# Reshaping a minibinder's interface with a bacterial NADH-quinone oxidoreductase

The surface covered by this 92-residue minibinder had three parts: the face of a β-sheet, a neighboring helix, and a long loop rich in prolines and aromatic residues. It belongs to a bacterial NADH-quinone oxidoreductase, of which the sequence here may be one domain. All structures and binding outcomes below are predictions, with no measurements behind them.

Target: MVKKIDIASNQIREHFSGWIKTGELKLLSTISGYQEEGNIFIVYHCVNNEGAVDVRTSVPLAQPVLPSIVPVLPAATLYEREVQDLLGVRFEGHPDPRRLVLPEDFPDNVYPLRKDYVVNKEK

Starting binder: GKKKYEYYIYINEKYDQKTIQEIQEIKASIKIPIENGEFKNGKIYLSKEIEDLLKKLKKKVGKEDLEIFFYLFFSKKERKYFEIIKEKYLFN

Computed backbone of the complex, before any changes:
């Protein structure tokens, strides 16, 4: 059974820093995200000393900014870039926020996993 | 062309966020035995919960779309584990 924890967005870096200091965190498996209503939810899929645990936070769609955890957990580097590309979350303090999965010439401010994406698709 | 992002658009239009998130749960579950080195005997360990989720998703989305999800969410180095899972759980 996967344990689920909700953490406020402004506490996410502190949460992971604490887990690393205590030795609680064994692995960051991946980061995923989804849009629901006026928010983007971000899920850190982790393994801690008790087993699999999902840490979830959210940011408003209007201001989708989240502290990067890369400064305390470098393993998150590419996962955060993927979420940035697909959902438009800006990870504050990320050391290398280049596109990862979207091509260089992909339109700015267009995010394929947002629910409002499909405006310019050829009919 | 721009094949990968077009597939992201396709799945986003066709499937709800719960279904997309469930694939990410499978991705996360696969990575645990890889990182722990538990793959040594040619067997990928999946928890019962993940096995049941994979079977449910195969029934819900079908083989073709499930392969698109795996293509999008699994890296090239994860692809050999995807092929084992596909053979064991999707196409047997």

The binder's first helix lay along the loop, and its second crossed the sheet. Each mutant was made from the best design so far and compared with it.

## Y5M, Y8M and E25Q

Modeling suggested that, upon Y5M, Y8M and E25Q, the binder lost much of its affinity. In the first helix, Tyr5 had rested on the target's Pro103 and Phe106, and Tyr8 on Leu86 and Leu113. Glu25, in the second helix, had formed a salt bridge with target Lys4, though near the like-charged Asp54. The mutant could not be placed reliably. Flexible methionines may be poor replacements for flat rings, but the lost charge could also have mattered.

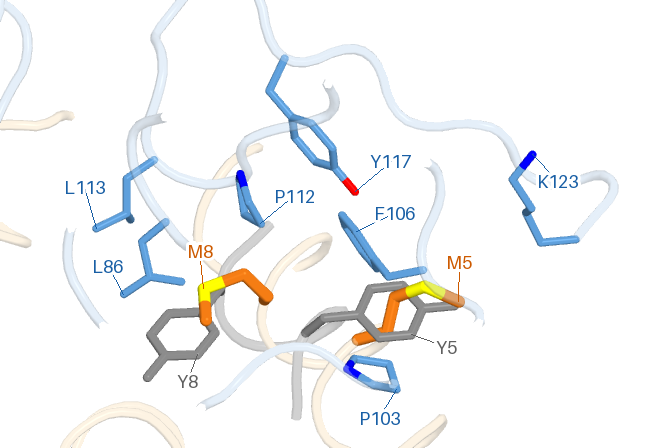
Y8M and Y5M near target Leu86, Pro103, Phe106 and Leu113, with old side chains gray, new ones orange and target residues blue. Here and below, any dashes link polar atoms that lie close in one sampled model; the discussion ignores those that don't recur across predictions.

## I9Y, K31W and I32N

With I9Y, K31W and I32N, the binder was expected to bind less tightly. Tyr9 kept isoleucine's contact with target Tyr117 and reached Val119, while Asn32 still met Val47. Trp31 stayed against target Ser29 but lacked lysine's hydrogen bond to Tyr79. The backbones of binder Asn12 and Tyr15 also lost their bonds to target Lys115. The extra reach apparently did not repay these polar losses.

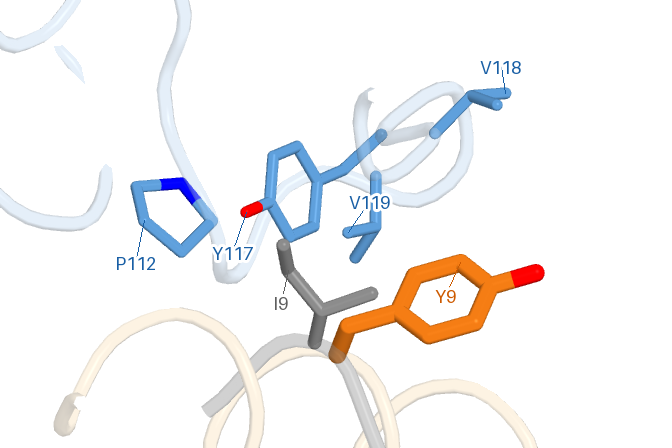
I9Y beside target Tyr117 and Val119.

## Y5L, Q24E and A28N

Predicted binding after Y5L, Q24E and A28N was weaker. Besides removing the ring at position 5, these substitutions altered the second helix where Gln24 lay on target Ser32 and Ala28 on His45. Added charge or bulk may have suited the sheet poorly, but without a dependable model of the complex the cause remained open.

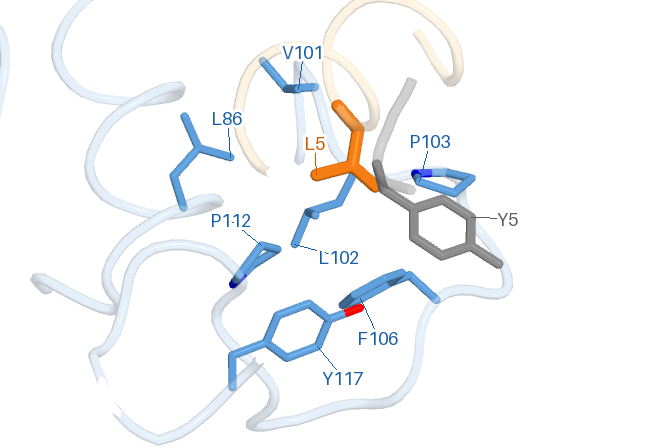
Y5L near target Pro103 and Phe106.

## Y8L, Q17F and A28S

Under Y8L, Q17F and A28S, computed affinity went down. Binder Tyr8 lost its ring, Ala28 gained a hydroxyl, and Gln17, which had lain against target Tyr34 and Lys115, became aromatic. The mutant's position on the target was uncertain, and no single substitution could be blamed.

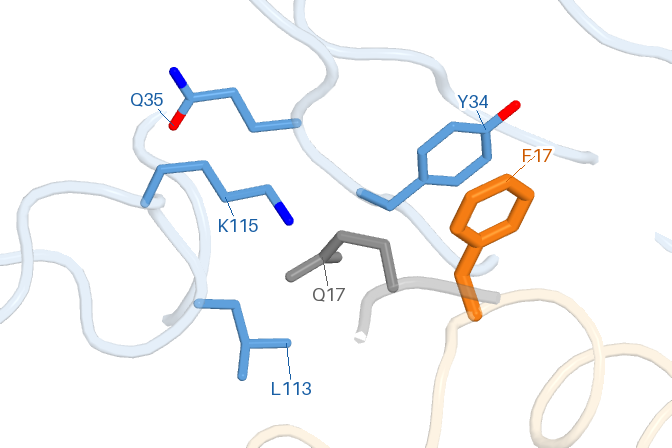
Q17F near target Tyr34 and Lys115.

## E13I, Q17M and I32L

My read on the prediction for E13I, Q17M and I32L was a probable loss in affinity. Glu13, in the first helix, had made no lasting target contact. The other substitutions removed Gln17's amide and shifted the branch point of the side chain touching target Val47. Either might have disturbed the fit, though no trustworthy arrangement emerged to show it.

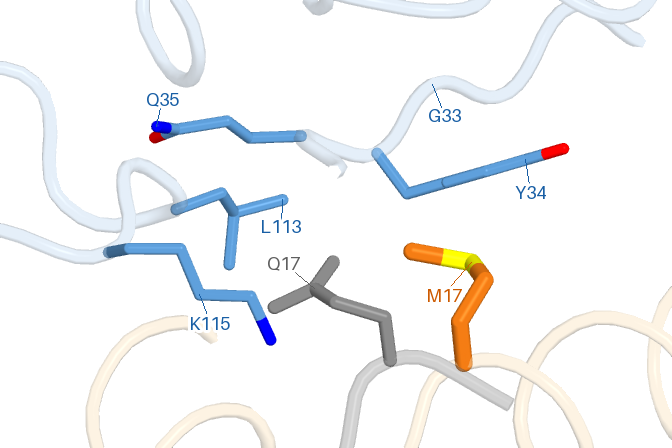
Q17M near target Tyr34 and Lys115.

## I9K

Modeling suggested that, upon I9K, the binder roughly retained its affinity. Lysine leaned on target Tyr117 as isoleucine had, presumably using the hydrocarbon part of its side chain. Nearby, binder Tyr5 and Tyr8 gained contacts with the loop while Asn12 and Tyr15 lost some. The starting sequence remained the best design so far.

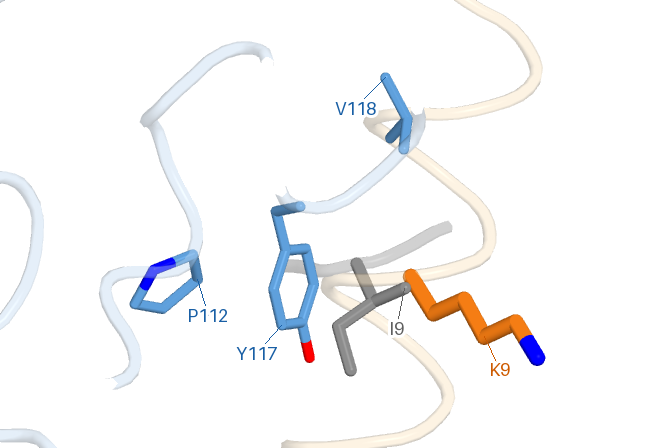
I9K beside target Tyr117.

## I9K, K31L and E35K

With I9K, K31L and E35K, the binder was expected to bind more tightly. Lys9 only grazed target Tyr117. Leu31 brushed Ser29 and Thr30, giving up the old hydrogen bond to Tyr79. One helical turn along, Glu35 had simply rested on target Leu27. Lys35 now also hydrogen-bonded to Tyr79 and to the backbone of Leu28 and Ser29, whose carbonyls can accept bonds from an amine but not from a carboxylate.

Because I9K alone had made little difference, the gain probably involved positions 31 and 35, although their shares could not be separated. All three substitutions were carried forward.

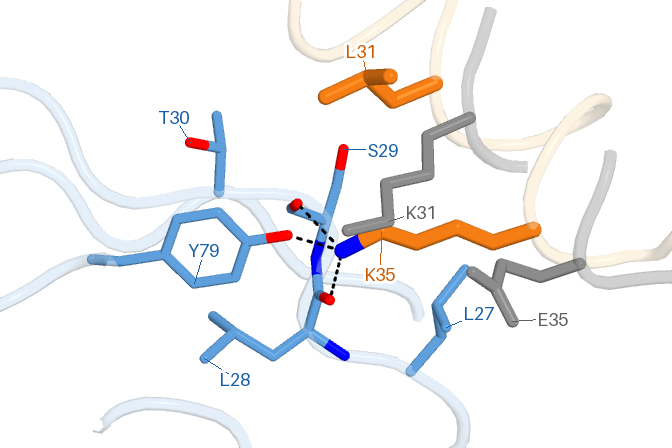
E35K and K31L near target Leu27, Leu28, Ser29, Thr30 and Tyr79.

## K4V, N12L and F73R

Predicted binding after K4V, N12L and F73R was much weaker. Binder Lys4 had only skimmed target Val101, but Asn12 had hydrogen-bonded to the backbone of Pro112, which a leucine side chain cannot do. Phe73, in the fourth helix, had covered target Leu86 and Leu113, a nonpolar patch ill suited to arginine. Both losses were plausible causes, but the mutant had no well-defined binding position.

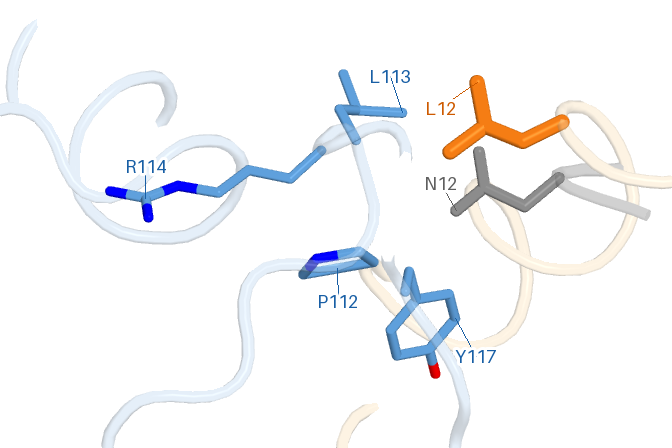
N12L, overlaid on the earlier design's pose, near target Pro112 and Tyr117.

## L31I

Under L31I, computed affinity fell steeply, and the complex could no longer be modeled with confidence. Leu31's light touch on target Ser29 and Thr30 did not explain so large an effect. Isoleucine branches closer to the backbone, which may have strained the local fit of the helix.

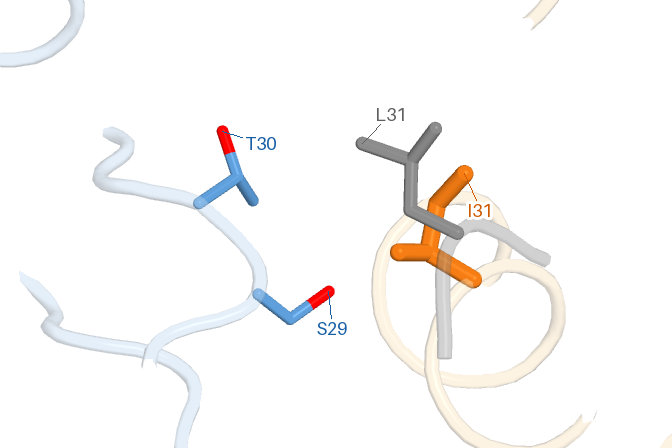
L31I beside target Ser29 and Thr30.

## Q21M

For Q21M, I read the prediction as a probable large loss in affinity. In the second helix, methionine preserved glutamine's contact with target Tyr34 but not its hydrogen bond to Ser32. Binder Gln17 also lost its bond to the backbone of target Leu113, while Tyr5 picked up Val119. The amide may have helped seat this end of the helix.

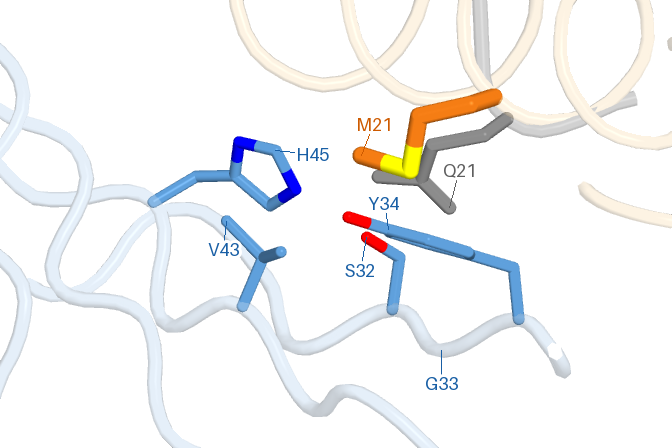
Q21M near target Ser32 and Tyr34.

## Y5I, Q24L and E78M

Modeling suggested that, upon Y5I, Q24L and E78M, the binder lost affinity sharply. Tyr5 had lain on target Phe106 and Pro107, Gln24 on Ser32, and Glu78, in the fifth helix, just within reach of Tyr79. No reliable complex was obtained. Every replacement of Tyr5 had now accompanied a loss, suggesting that its ring mattered, though it was never changed alone.

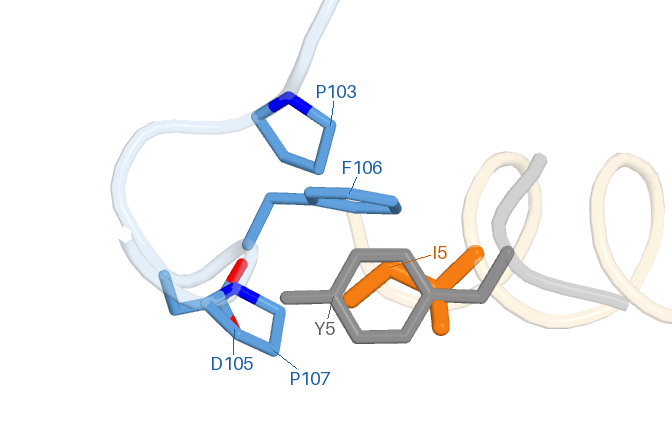
Y5I near target Phe106 and Pro107.

## Q21S

With Q21S, the binder was expected to bind far less tightly, and its placement became uncertain. Serine is polar but probably too short to reach target Ser32 and Tyr34 as glutamine had. Together with Q21M, this suggested that position 21 needed both length and polarity.

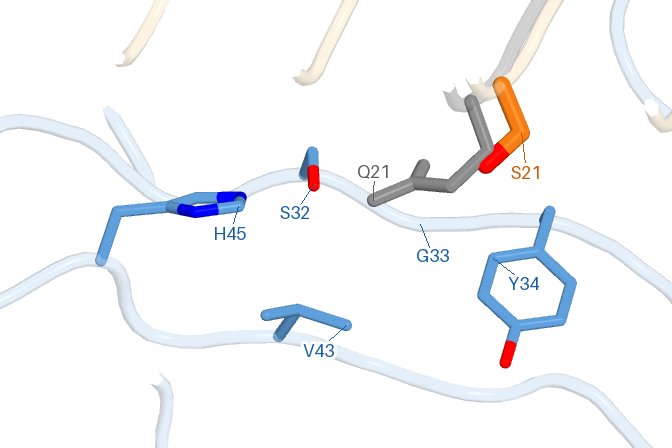
Q21S near target Ser32 and Tyr34.

## L31H

Predicted binding after L31H was far weaker. Histidine engaged target Ser29 more closely than leucine had, even hydrogen-bonding to its backbone. However, binder Lys35 lost its hold on Ser29 and its bond to the Leu28 backbone. The two side chains seemed to compete, a reminder that a new hydrogen bond can displace more useful ones.

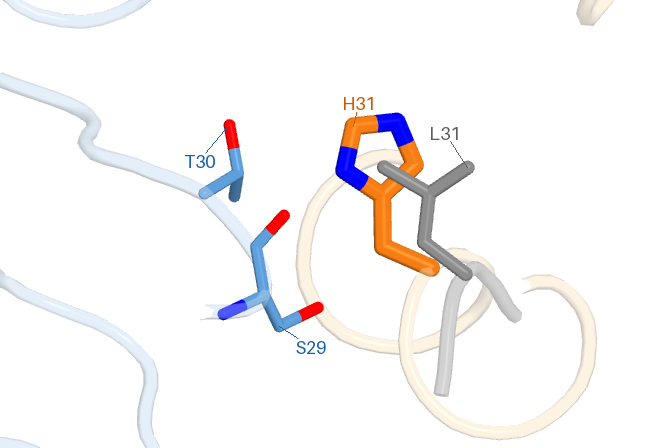
L31H beside target Ser29 and Thr30.

## A28L

Under A28L, computed affinity dropped a long way. Ala28 had sat against target His45, with its backbone hydrogen-bonded to Ser29. The mutant gave no credible bound structure, but so close an approach probably left little room for leucine. The earlier losses involving asparagine and serine here were consistent with a tight space.

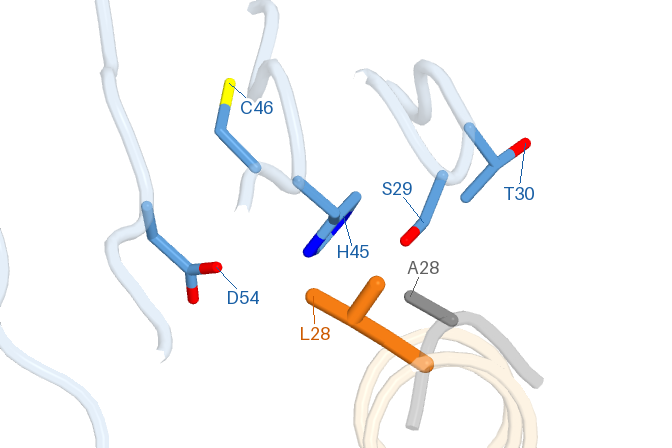
A28L near target Ser29 and His45.

## Y8F, K27E and L31D

My reading of the model for Y8F, K27E and L31D was a probable steep loss in affinity. Tyr8, nestled among target Leu86, Leu102, Pro112 and Tyr117, lost its hydroxyl. K27E turned a salt bridge with target Glu82 into a likely repulsion, and L31D added another acid nearby. The charges were natural suspects, but the binder's position was too uncertain to tell.

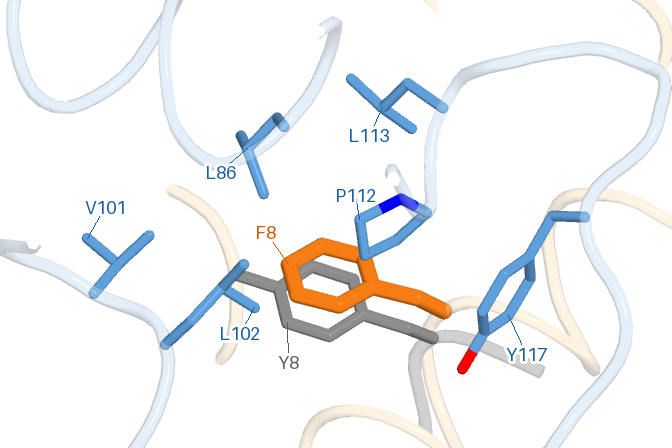
Y8F among target Leu86, Leu102, Pro112 and Tyr117.

## S75L

Modeling suggested that, upon S75L, the binder gained a great deal of affinity. Ser75, in a binder loop, had made no steady contact with the target. Leucine reached Leu78, Tyr79 and Glu82 on the target's helix, probably burying nonpolar surface that serine had left open. Binder Lys27 and Glu78 also gained hydrogen bonds to target Thr30 and Tyr79, respectively, while Ile32 and Lys35 let go of Leu27. This substitution was kept.

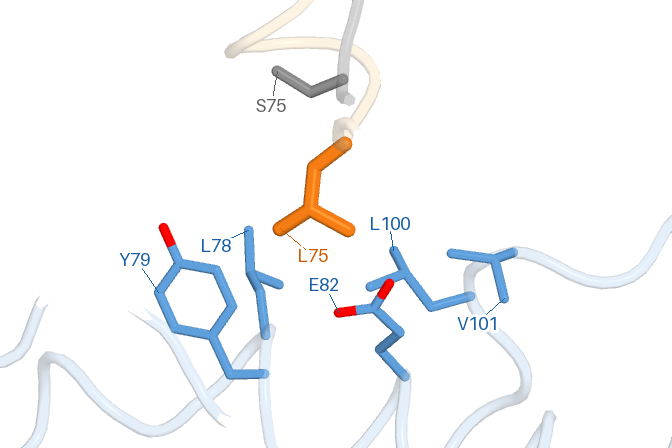
S75L near target Leu78, Tyr79 and Glu82.

## The resulting design

The best design overall carried I9K, K31L, E35K and S75L. It was predicted to bind far more tightly than the starting binder, with a confidently modeled interface.

Final binder: GKKKYEYYKYINEKYDQKTIQEIQEIKASILIPIKNGEFKNGKIYLSKEIEDLLKKLKKKVGKEDLEIFFYLFFLKKERKYFEIIKEKYLFN

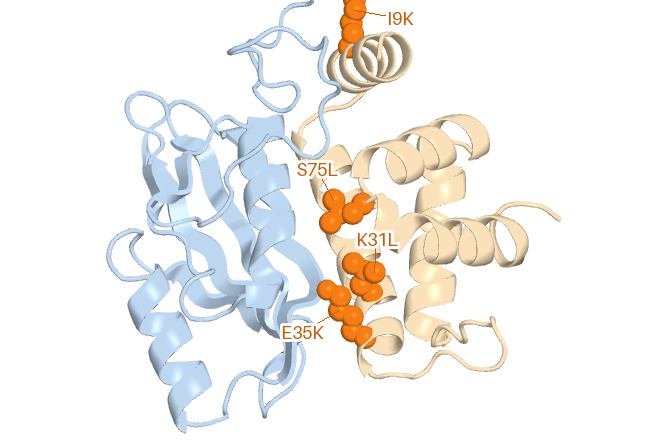
The final complex, with the target pale blue, the binder pale orange and side chains that differ from the start as orange spheres.

## What this target wants from a binder

Against the target's loop and nearby Leu86, the predictions favored keeping the binder's aromatic Tyr5, Tyr8 and Phe73, with Asn12 bonding to the loop backbone. That evidence came from combined substitutions. Position 9 accepted either isoleucine or lysine.

Across the sheet, they favored a long polar glutamine at binder position 21, although its bond to target Ser32 was absent from the final model. They also favored a small alanine at 28, and leucine at 31 paired with a lysine at 35 that could reach the target's backbone and Tyr79. On the target's helix, binder Lys27 complemented Glu82, and leucine at 75 gave the clearest gain from a single substitution.

The predictions argued against bulk at position 28, a short or nonpolar side chain at 21, and isoleucine or histidine at 31. Less directly, they discouraged removing the aromatic rings or placing acidic side chains near target Glu82.